The binder covers a patch of ribosomal protein uL18 where several strands present aromatic, aliphatic and polar side chains, with loops along the edges. It is a 73-residue helical minibinder that meets this surface mainly through its first two helices.

Target: MKYTRKDSIIKRHRRVRKKVFGTSERPRLSVFRSNMHIYAQVIDDTKQHTLVAASTLEAEVKSTIKSGANCDASIQIGKLIAQRSLEKGIEKVVFDRGGNLYHGRVKALAEAAREAGLDF

Starting binder: DNEELFSLLLSTAEYYAENGKEKELKLVLEDFLSVLKKAKKLSEENEKRFFSLVEKMPDESEEYEKRFKEALQ

Structure prediction before any mutation:
């Protein structure tokens, strides 16, 4: 019986997540889901400081979400994170989808944020 | 990996703490503790961030410390 170890073979099927880095001039817009909530934040990675955040756990957001449509919640968070960013003078971001293959909802959030005025 | 998720949750929590949104802060920390209970480990950097947030809520700090330890058991 022969044992074969191929330490380098696994590399080809790994979906390596690219690390997105935000600066003070172009901070990182990051989006993720945890439990039943959608989170978005704008982070200055040079200072490890969250400049802006928005999530579906906020009472203001809960009162405006009509149904359980996940895409509608994503659009609302995209608009809100953009509005809050612009109020703080943040116009340019780099988008970080977290390395996962998210469809629809992540894209809807990003498009809503662009429509609301964020440049990325 | 759970460390990126921990960092993102802490980033959101830090924003809420800075802006006086204590209810939202507590809700994010509930998500954090739920993830920690499954992961059973946390980096020293993110542990420090968690307890820095807990120090801002002195009335609840002993409860959060207990829940943190329980999550790691």
């Amino acid at each position: 019986m022969k044992y074969t170890r191929k330490d380098s073979i696994i590399k080809r099927h790994r979906r390596v997540r690219k690390k997105v880095f935000g600066t003070s001039e172009r901070p990182r817009l990051s989006v993720f889901r945890s439990n039943m909530h959608i989170y978005a934040q704008v982070i200055d990675d040079t200072k490890q400081h969250t400049l802006v955040a928005a999530s579906t756990l906020e009472a203001e957001v809960k009162s405006t979400i009509k149904s359980g449509a996940n895409c509608d919640a994503s659009i609302q968070i995209g608009k809100l994170i953009a509005q809050r960013s612009l109020e703080k003078g943040i116009e340019k971001v780099v988008f970080d989808r977290g390395g996962n293959l998210y469809h629809g909802r992540v894209k809807a959030l990003a498009e809503a944020a662009r429509e609301a005025g964020l440049d990325f | 990996d759970n460390e990126e998720l921990f960092s993102l949750l802490l980033s959101t929590a830090e924003y809420y703490a800075e802006n006086g949104k204590e209810k939202e802060l507590k809700l994010v920390l509930e998500d954090f503790l739920s993830v920690l209970k499954k992961a059973k480990k946390l980096s020293e950097e993110n542990e420090k961030r968690f307890f820095s947030l807990v120090e801002k809520m002195p009335d609840e700090s002993e409860e959060y410390e207990k829940r943190f330890k329980e999550a790691l058991q």

All structures and binding effects here are computed, and none has been tested experimentally. Each variant is compared with the working design, the best so far. Mutations always refer to the binder.

## Variant 1: position 59

Is the D59K variant a stronger binder than the starting design?

Prediction: Yes, stronger. This loop residue makes no lasting contact with the target as either aspartate or lysine. Binder L8 gains a backbone hydrogen bond with target Q41, but the contacts don't explain how a distant charge reversal helps. D59K is carried forward.

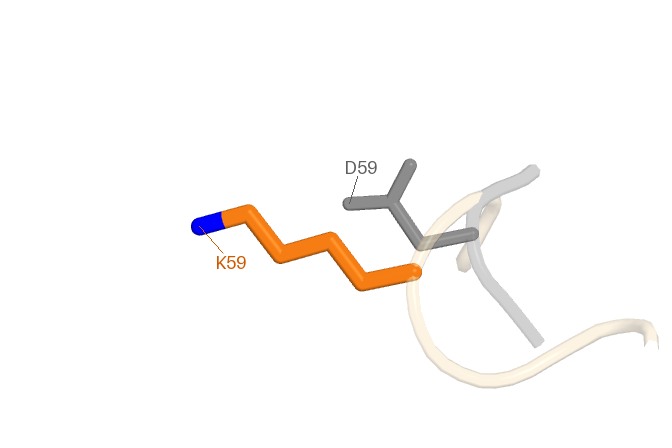
D59K, with the old side chain gray and the new one orange; target residues, blue in the close-ups, are too distant to appear. The close-ups each come from a single predicted structure, whose polar contacts are dashed; the text follows the consensus of the predictions, so the two can differ.

## Variant 2: aliphatic and aromatic swaps

How does L5M+L8M+Y16V+E24Y affect the favorability of binding?

Prediction: It drops sharply. In the working design, binder L5 and L8 rest against target F32, Y16 hydrogen-bonds to target S55 and E58, and E24 lies along target L57 and E58. The variant cannot be placed reliably, so no single mutation can be blamed.

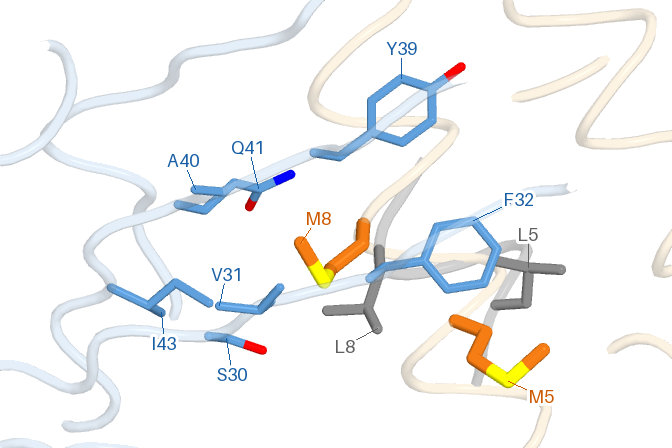
L5M and L8M near target F32, Y39, Q41 and I43.

## Variant 3: position 11

True or false: with S11N, the binder holds the target less well?

Prediction: False; it binds better. In helix 1, serine only grazes target Q41 and T50. The longer asparagine lies against Q41 and hydrogen-bonds to it, a pairing of amides that plausibly explains the gain. S11N joins the working design.

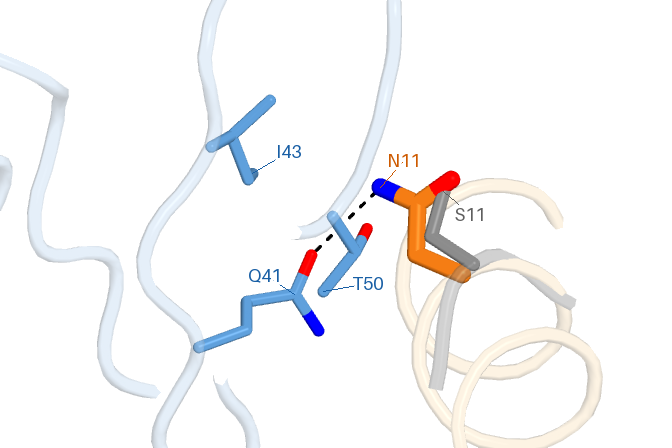
S11N beside target Q41, I43 and T50.

## Variant 4: position 18

How does the E18Y variant bind compared with the working design?

Prediction: Much more weakly. The helix 1 glutamate hydrogen-bonds to target H49, whereas tyrosine finds no stable partner. A carboxylate probably suits this histidine better than a bulky ring does.

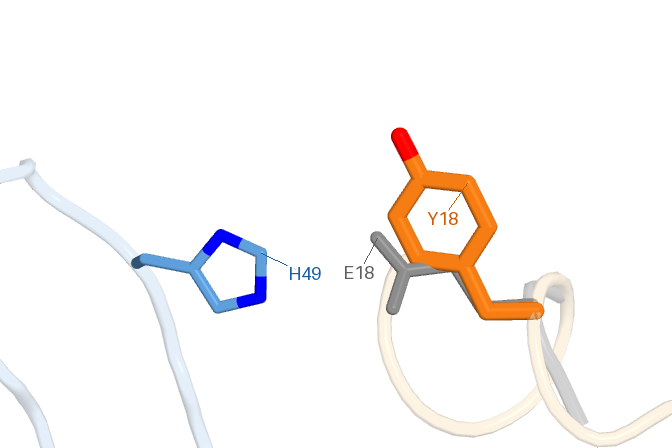
E18Y beside target H49.

## Variant 5: both interface helices

Does binding rise after L5V+Y15F+Y16F+E24K?

Prediction: No, it falls. Binder V5 scarcely reaches target F32. F15 keeps tyrosine's contacts with target L51, V52 and A53, but F16, lacking a hydroxyl, loses the hydrogen bonds to target S55 and E58. K24 forms salt bridges with target E58 and E60 while approaching the like-charged R84. The losses apparently outweigh those bridges.

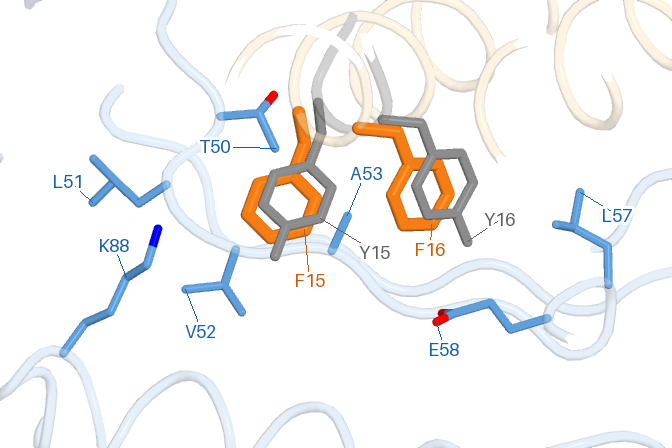
Y15F and Y16F near target L51, V52, A53, L57 and E58.

## Variant 6: threonines and rings

Is L9T+N11T+E24F+L27W a stronger binder than the working design?

Prediction: No, far weaker. The mutations replace binder L9 against target F32 and Y39, N11 at target Q41, and the helix 2 residues touching target L57 and E58. Shrinking one side while enlarging the other may spoil the fit, but the modeled complex is too uncertain to tell.

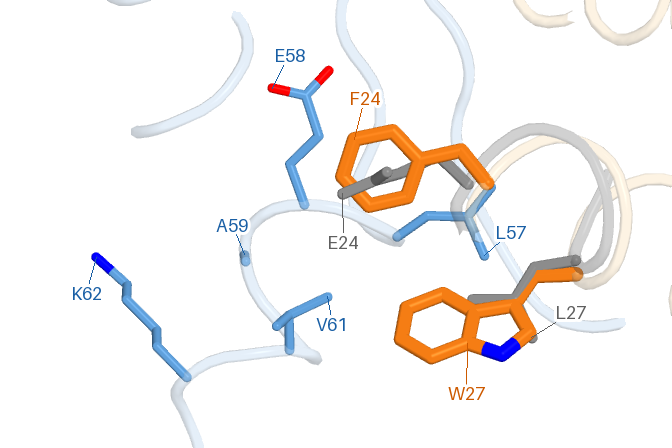
E24F and L27W near target L57, E58 and A59.

## Variant 7: lysines and hydrophobes

What does L9F+Y16K+E24K+L27V do to the favorability of binding?

Prediction: It falls steeply. Lysines might seem suited to target E58, but the variant gives up binder Y16's ring and hydroxyl and alters the leucines facing target F32, Y39 and L57. No dependable binding geometry emerges, leaving the cause unresolved.

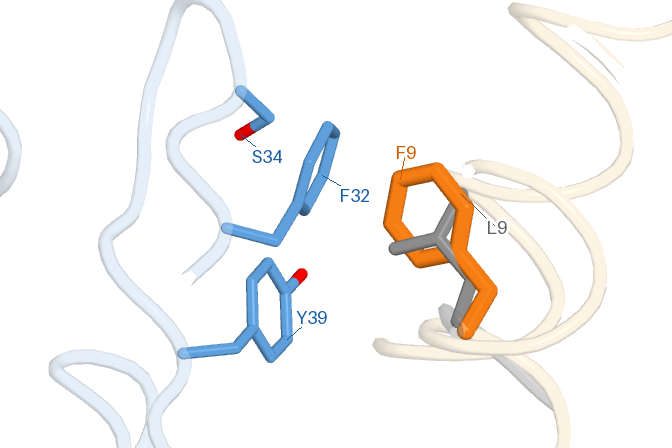
L9F beside target F32, S34 and Y39.

## Variant 8: position 31

True or false: D31T weakens binding?

Prediction: True, and by a lot. From helix 2, aspartate hydrogen-bonds to target S34, N35 and Y39, while the shorter, neutral threonine merely brushes Y39. Binder L9 also loses touch with target F32, and T12 with Y39. This suggests that the carboxylate helps seat the neighboring helix too.

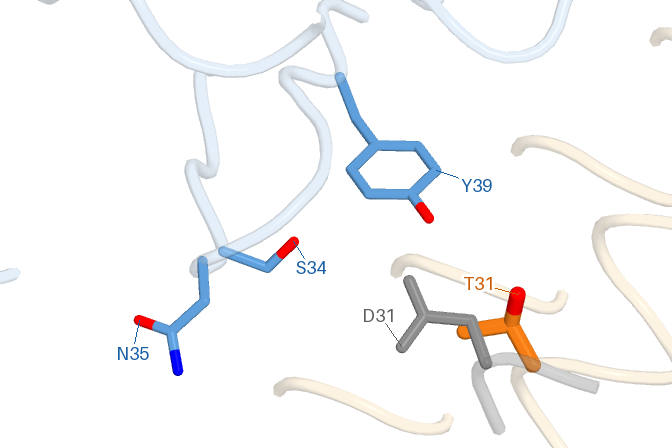
D31T beside target S34, N35 and Y39.

## Variant 9: along helix 1

How does L8M+L9K+T12S+E18V compare with the working design?

Prediction: It binds far more weakly. Binder M8 preserves leucine's contacts, but K9 largely withdraws from target F32 and Y39. S12 retains the hydrogen bond to target Q41 while losing contact with Y39, and V18 drops the bond to target H49. Both poorer aromatic coverage and the missing glutamate could contribute.

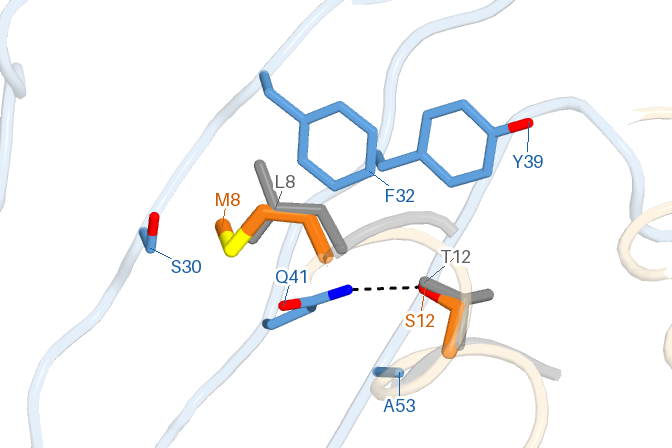
L8M and T12S near target F32, Y39, Q41 and A53.

## Variant 10: around the first turn

Does binding increase with L8G+Y15W+K21R+E24D?

Prediction: Yes, it rises. Binder W15 spreads across target T50, V52, A53 and R84, and its indole can donate the new hydrogen bond to the L51 backbone. In the loop, R21 adds a salt bridge to target E58, though it remains near positive R84.

These gains seem to outweigh binder G8 losing contact with target F32 and D24 sitting near negative E58. All four mutations are kept, with none isolated as the cause.

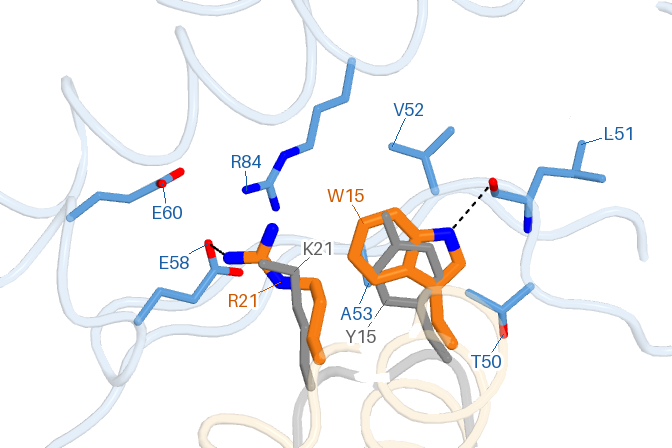
Y15W and K21R near target T50, L51, V52, A53, E58 and R84.

## Variant 11: position 4

Does E4T make a stronger binder?

Prediction: No, about equivalent. Early in helix 1, glutamate now only skims target R17, and threonine makes no persistent contact, so there seems little to lose. E4 stays.

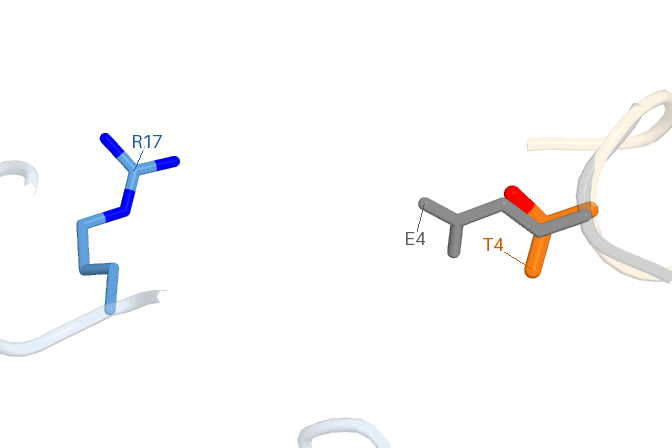
E4T near target R17.

## Variant 12: across the binding face

How does the favorability of binding respond to L9H+N11S+D24E+V28I?

Prediction: It goes down. Binder H9 keeps target F32 and hydrogen-bonds to target S34, but loses Y39. S11 trades contact with target Q41 for a backbone hydrogen bond with T50. E24 sits near the like-charged target E60, while I28 preserves valine's contacts with target Y39 and L57. The new polar bonds may be poor compensation for the lost packing.

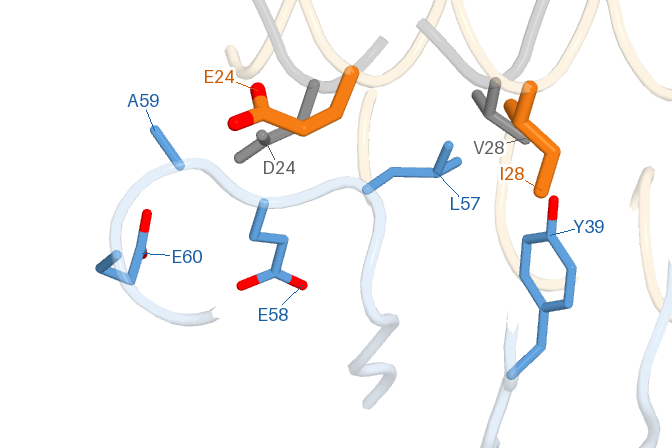
D24E and V28I near target Y39, L57, E58 and E60.

## Variant 13: position 38

True or false: K38N costs the binder some of its grip?

Prediction: False; it binds about as well. This helix 2 lysine hardly reaches target N35, and asparagine has no consistent partner, as expected of a peripheral position. K38 stays.

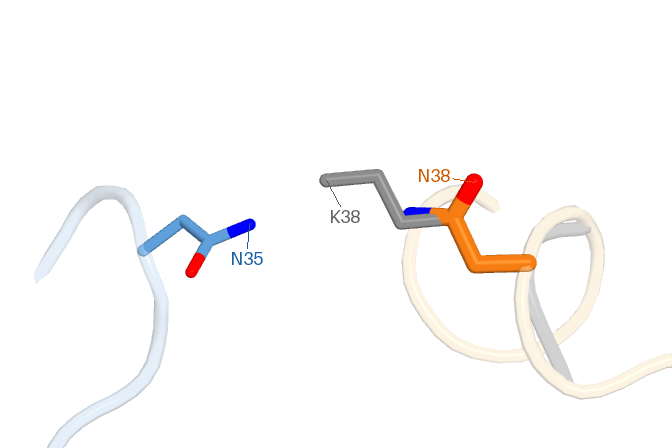
K38N near target N35.

## Variant 14: size and polarity

How tightly does E4W+L9N+T12L+S34H bind relative to the working design?

Prediction: Far less tightly. Binder W4 and H34 do not engage the target. L12 gives up threonine's hydrogen bond to target Q41 but touches F32, Y39, Q41 and A53, while polar N9 only grazes the aromatic pair. Binder L27 loses target L57 and V28 loses target Y39, hinting that the helices sit differently.

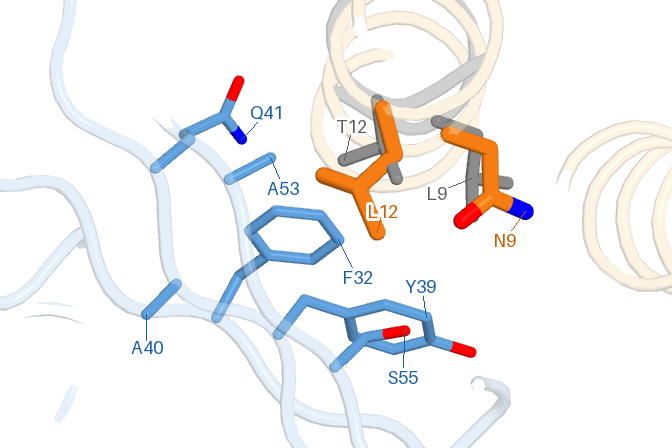
T12L and L9N near target F32, Y39, Q41 and A53.

## Variant 15: position 27

Does binding rise after L27A?

Prediction: No, it stays roughly flat. Alanine still touches target L57 from helix 2, so leucine's extra bulk appears dispensable. The working design retains L27.

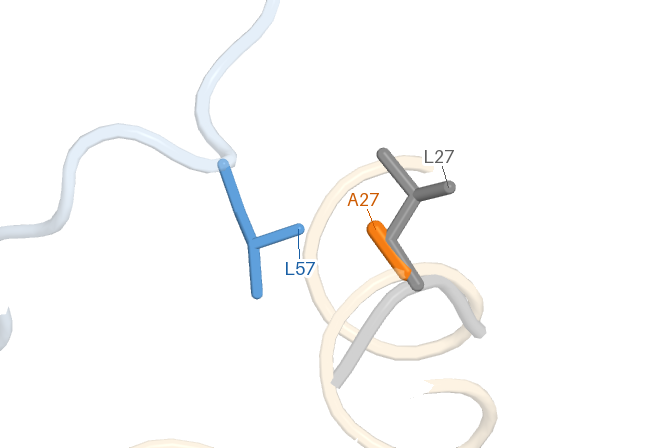
L27A beside target L57.

## Variant 16: center and periphery

Is T12V+V35E+E44P+R67E a stronger binder than the working design?

Prediction: Yes, stronger. Binder V12 replaces threonine's hydroxyl with a methyl, losing the hydrogen bond to target Q41 but nestling against F32, Y39 and A53. A nonpolar group of similar size plausibly suits that spot.

Binder E35 reaches target S34 and hydrogen-bonds to the N35 backbone, where valine made no regular contact. Positions 44 and 67, in helices 3 and 4, stay out of contact. All four mutations are adopted and share the credit.

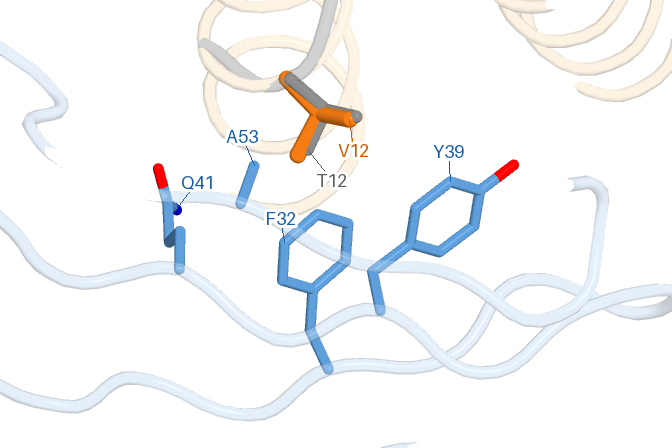
T12V among target F32, Y39, Q41 and A53.

## Variant 17: a charge reversal

How does K38E affect the favorability of binding?

Prediction: It is essentially unaffected. Glutamate hydrogen-bonds to target N35, which lysine only brushed, and binder E35 also settles against N35. The added contacts bring no clear benefit, perhaps because water competes at this edge. K38 stays.

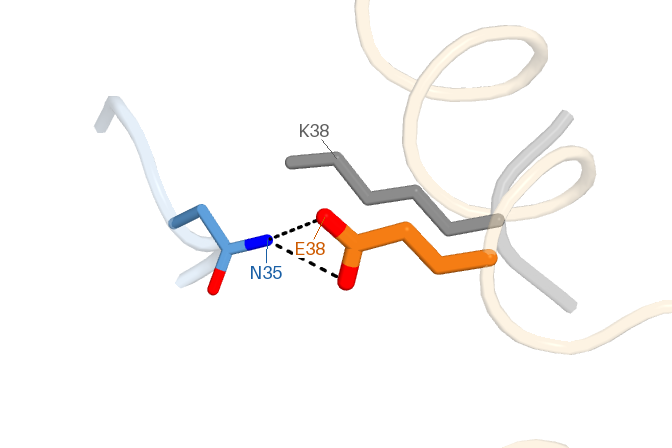
K38E beside target N35.

## What the target wants

The best design is variant 16, predicted to bind far better than the start. It carries L8G+S11N+T12V+Y15W+K21R+E24D+V35E+E44P+D59K+R67E.

Final binder: DNEELFSGLLNVAEWYAENGREKDLKLVLEDFLSELKKAKKLSPENEKRFFSLVEKMPKESEEYEKEFKEALQ

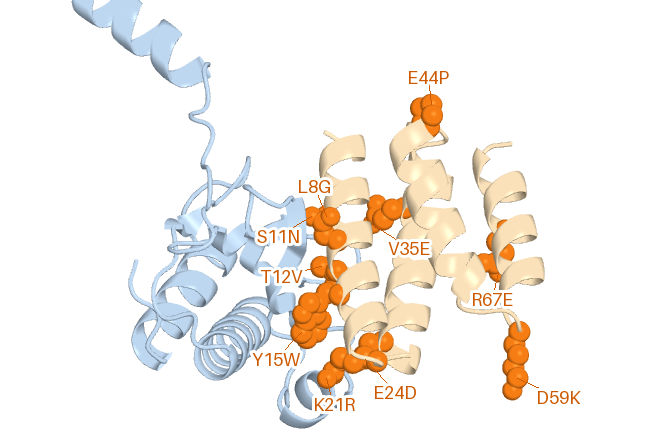
The final complex, with the target pale blue, the binder pale orange and side chains changed from the start as orange spheres.

The predictions favor a nonpolar center, with binder L5, L9, V12 and V28 covering target F32, Y39, A53 and L57. Every variant replacing L9 fares worse, though always alongside other mutations. At position 12, compact valine appears in an improved variant, while serine and leucine appear in poorer ones.

Beside this center, the models favor aromatics that also hydrogen-bond: binder W15 along the target strand from T50 to A53, and Y16 at target S55 and E58. Polar residues secure the rim, with binder N11 at target Q41, R21 at E58 and E60, and D31 and E35 at the loop holding S34 and N35. Single mutations support N11 and D31 most directly. They also support keeping E18, although its bond to target H49 is not evident in the final model.

Binder positions 4, 27 and 38 tolerate the single substitutions tried. The predictions argue against replacing the carboxylates at 18 and 31, stripping Y16 of its hydroxyl, or putting a polar side chain at position 9 against the target's aromatic rings.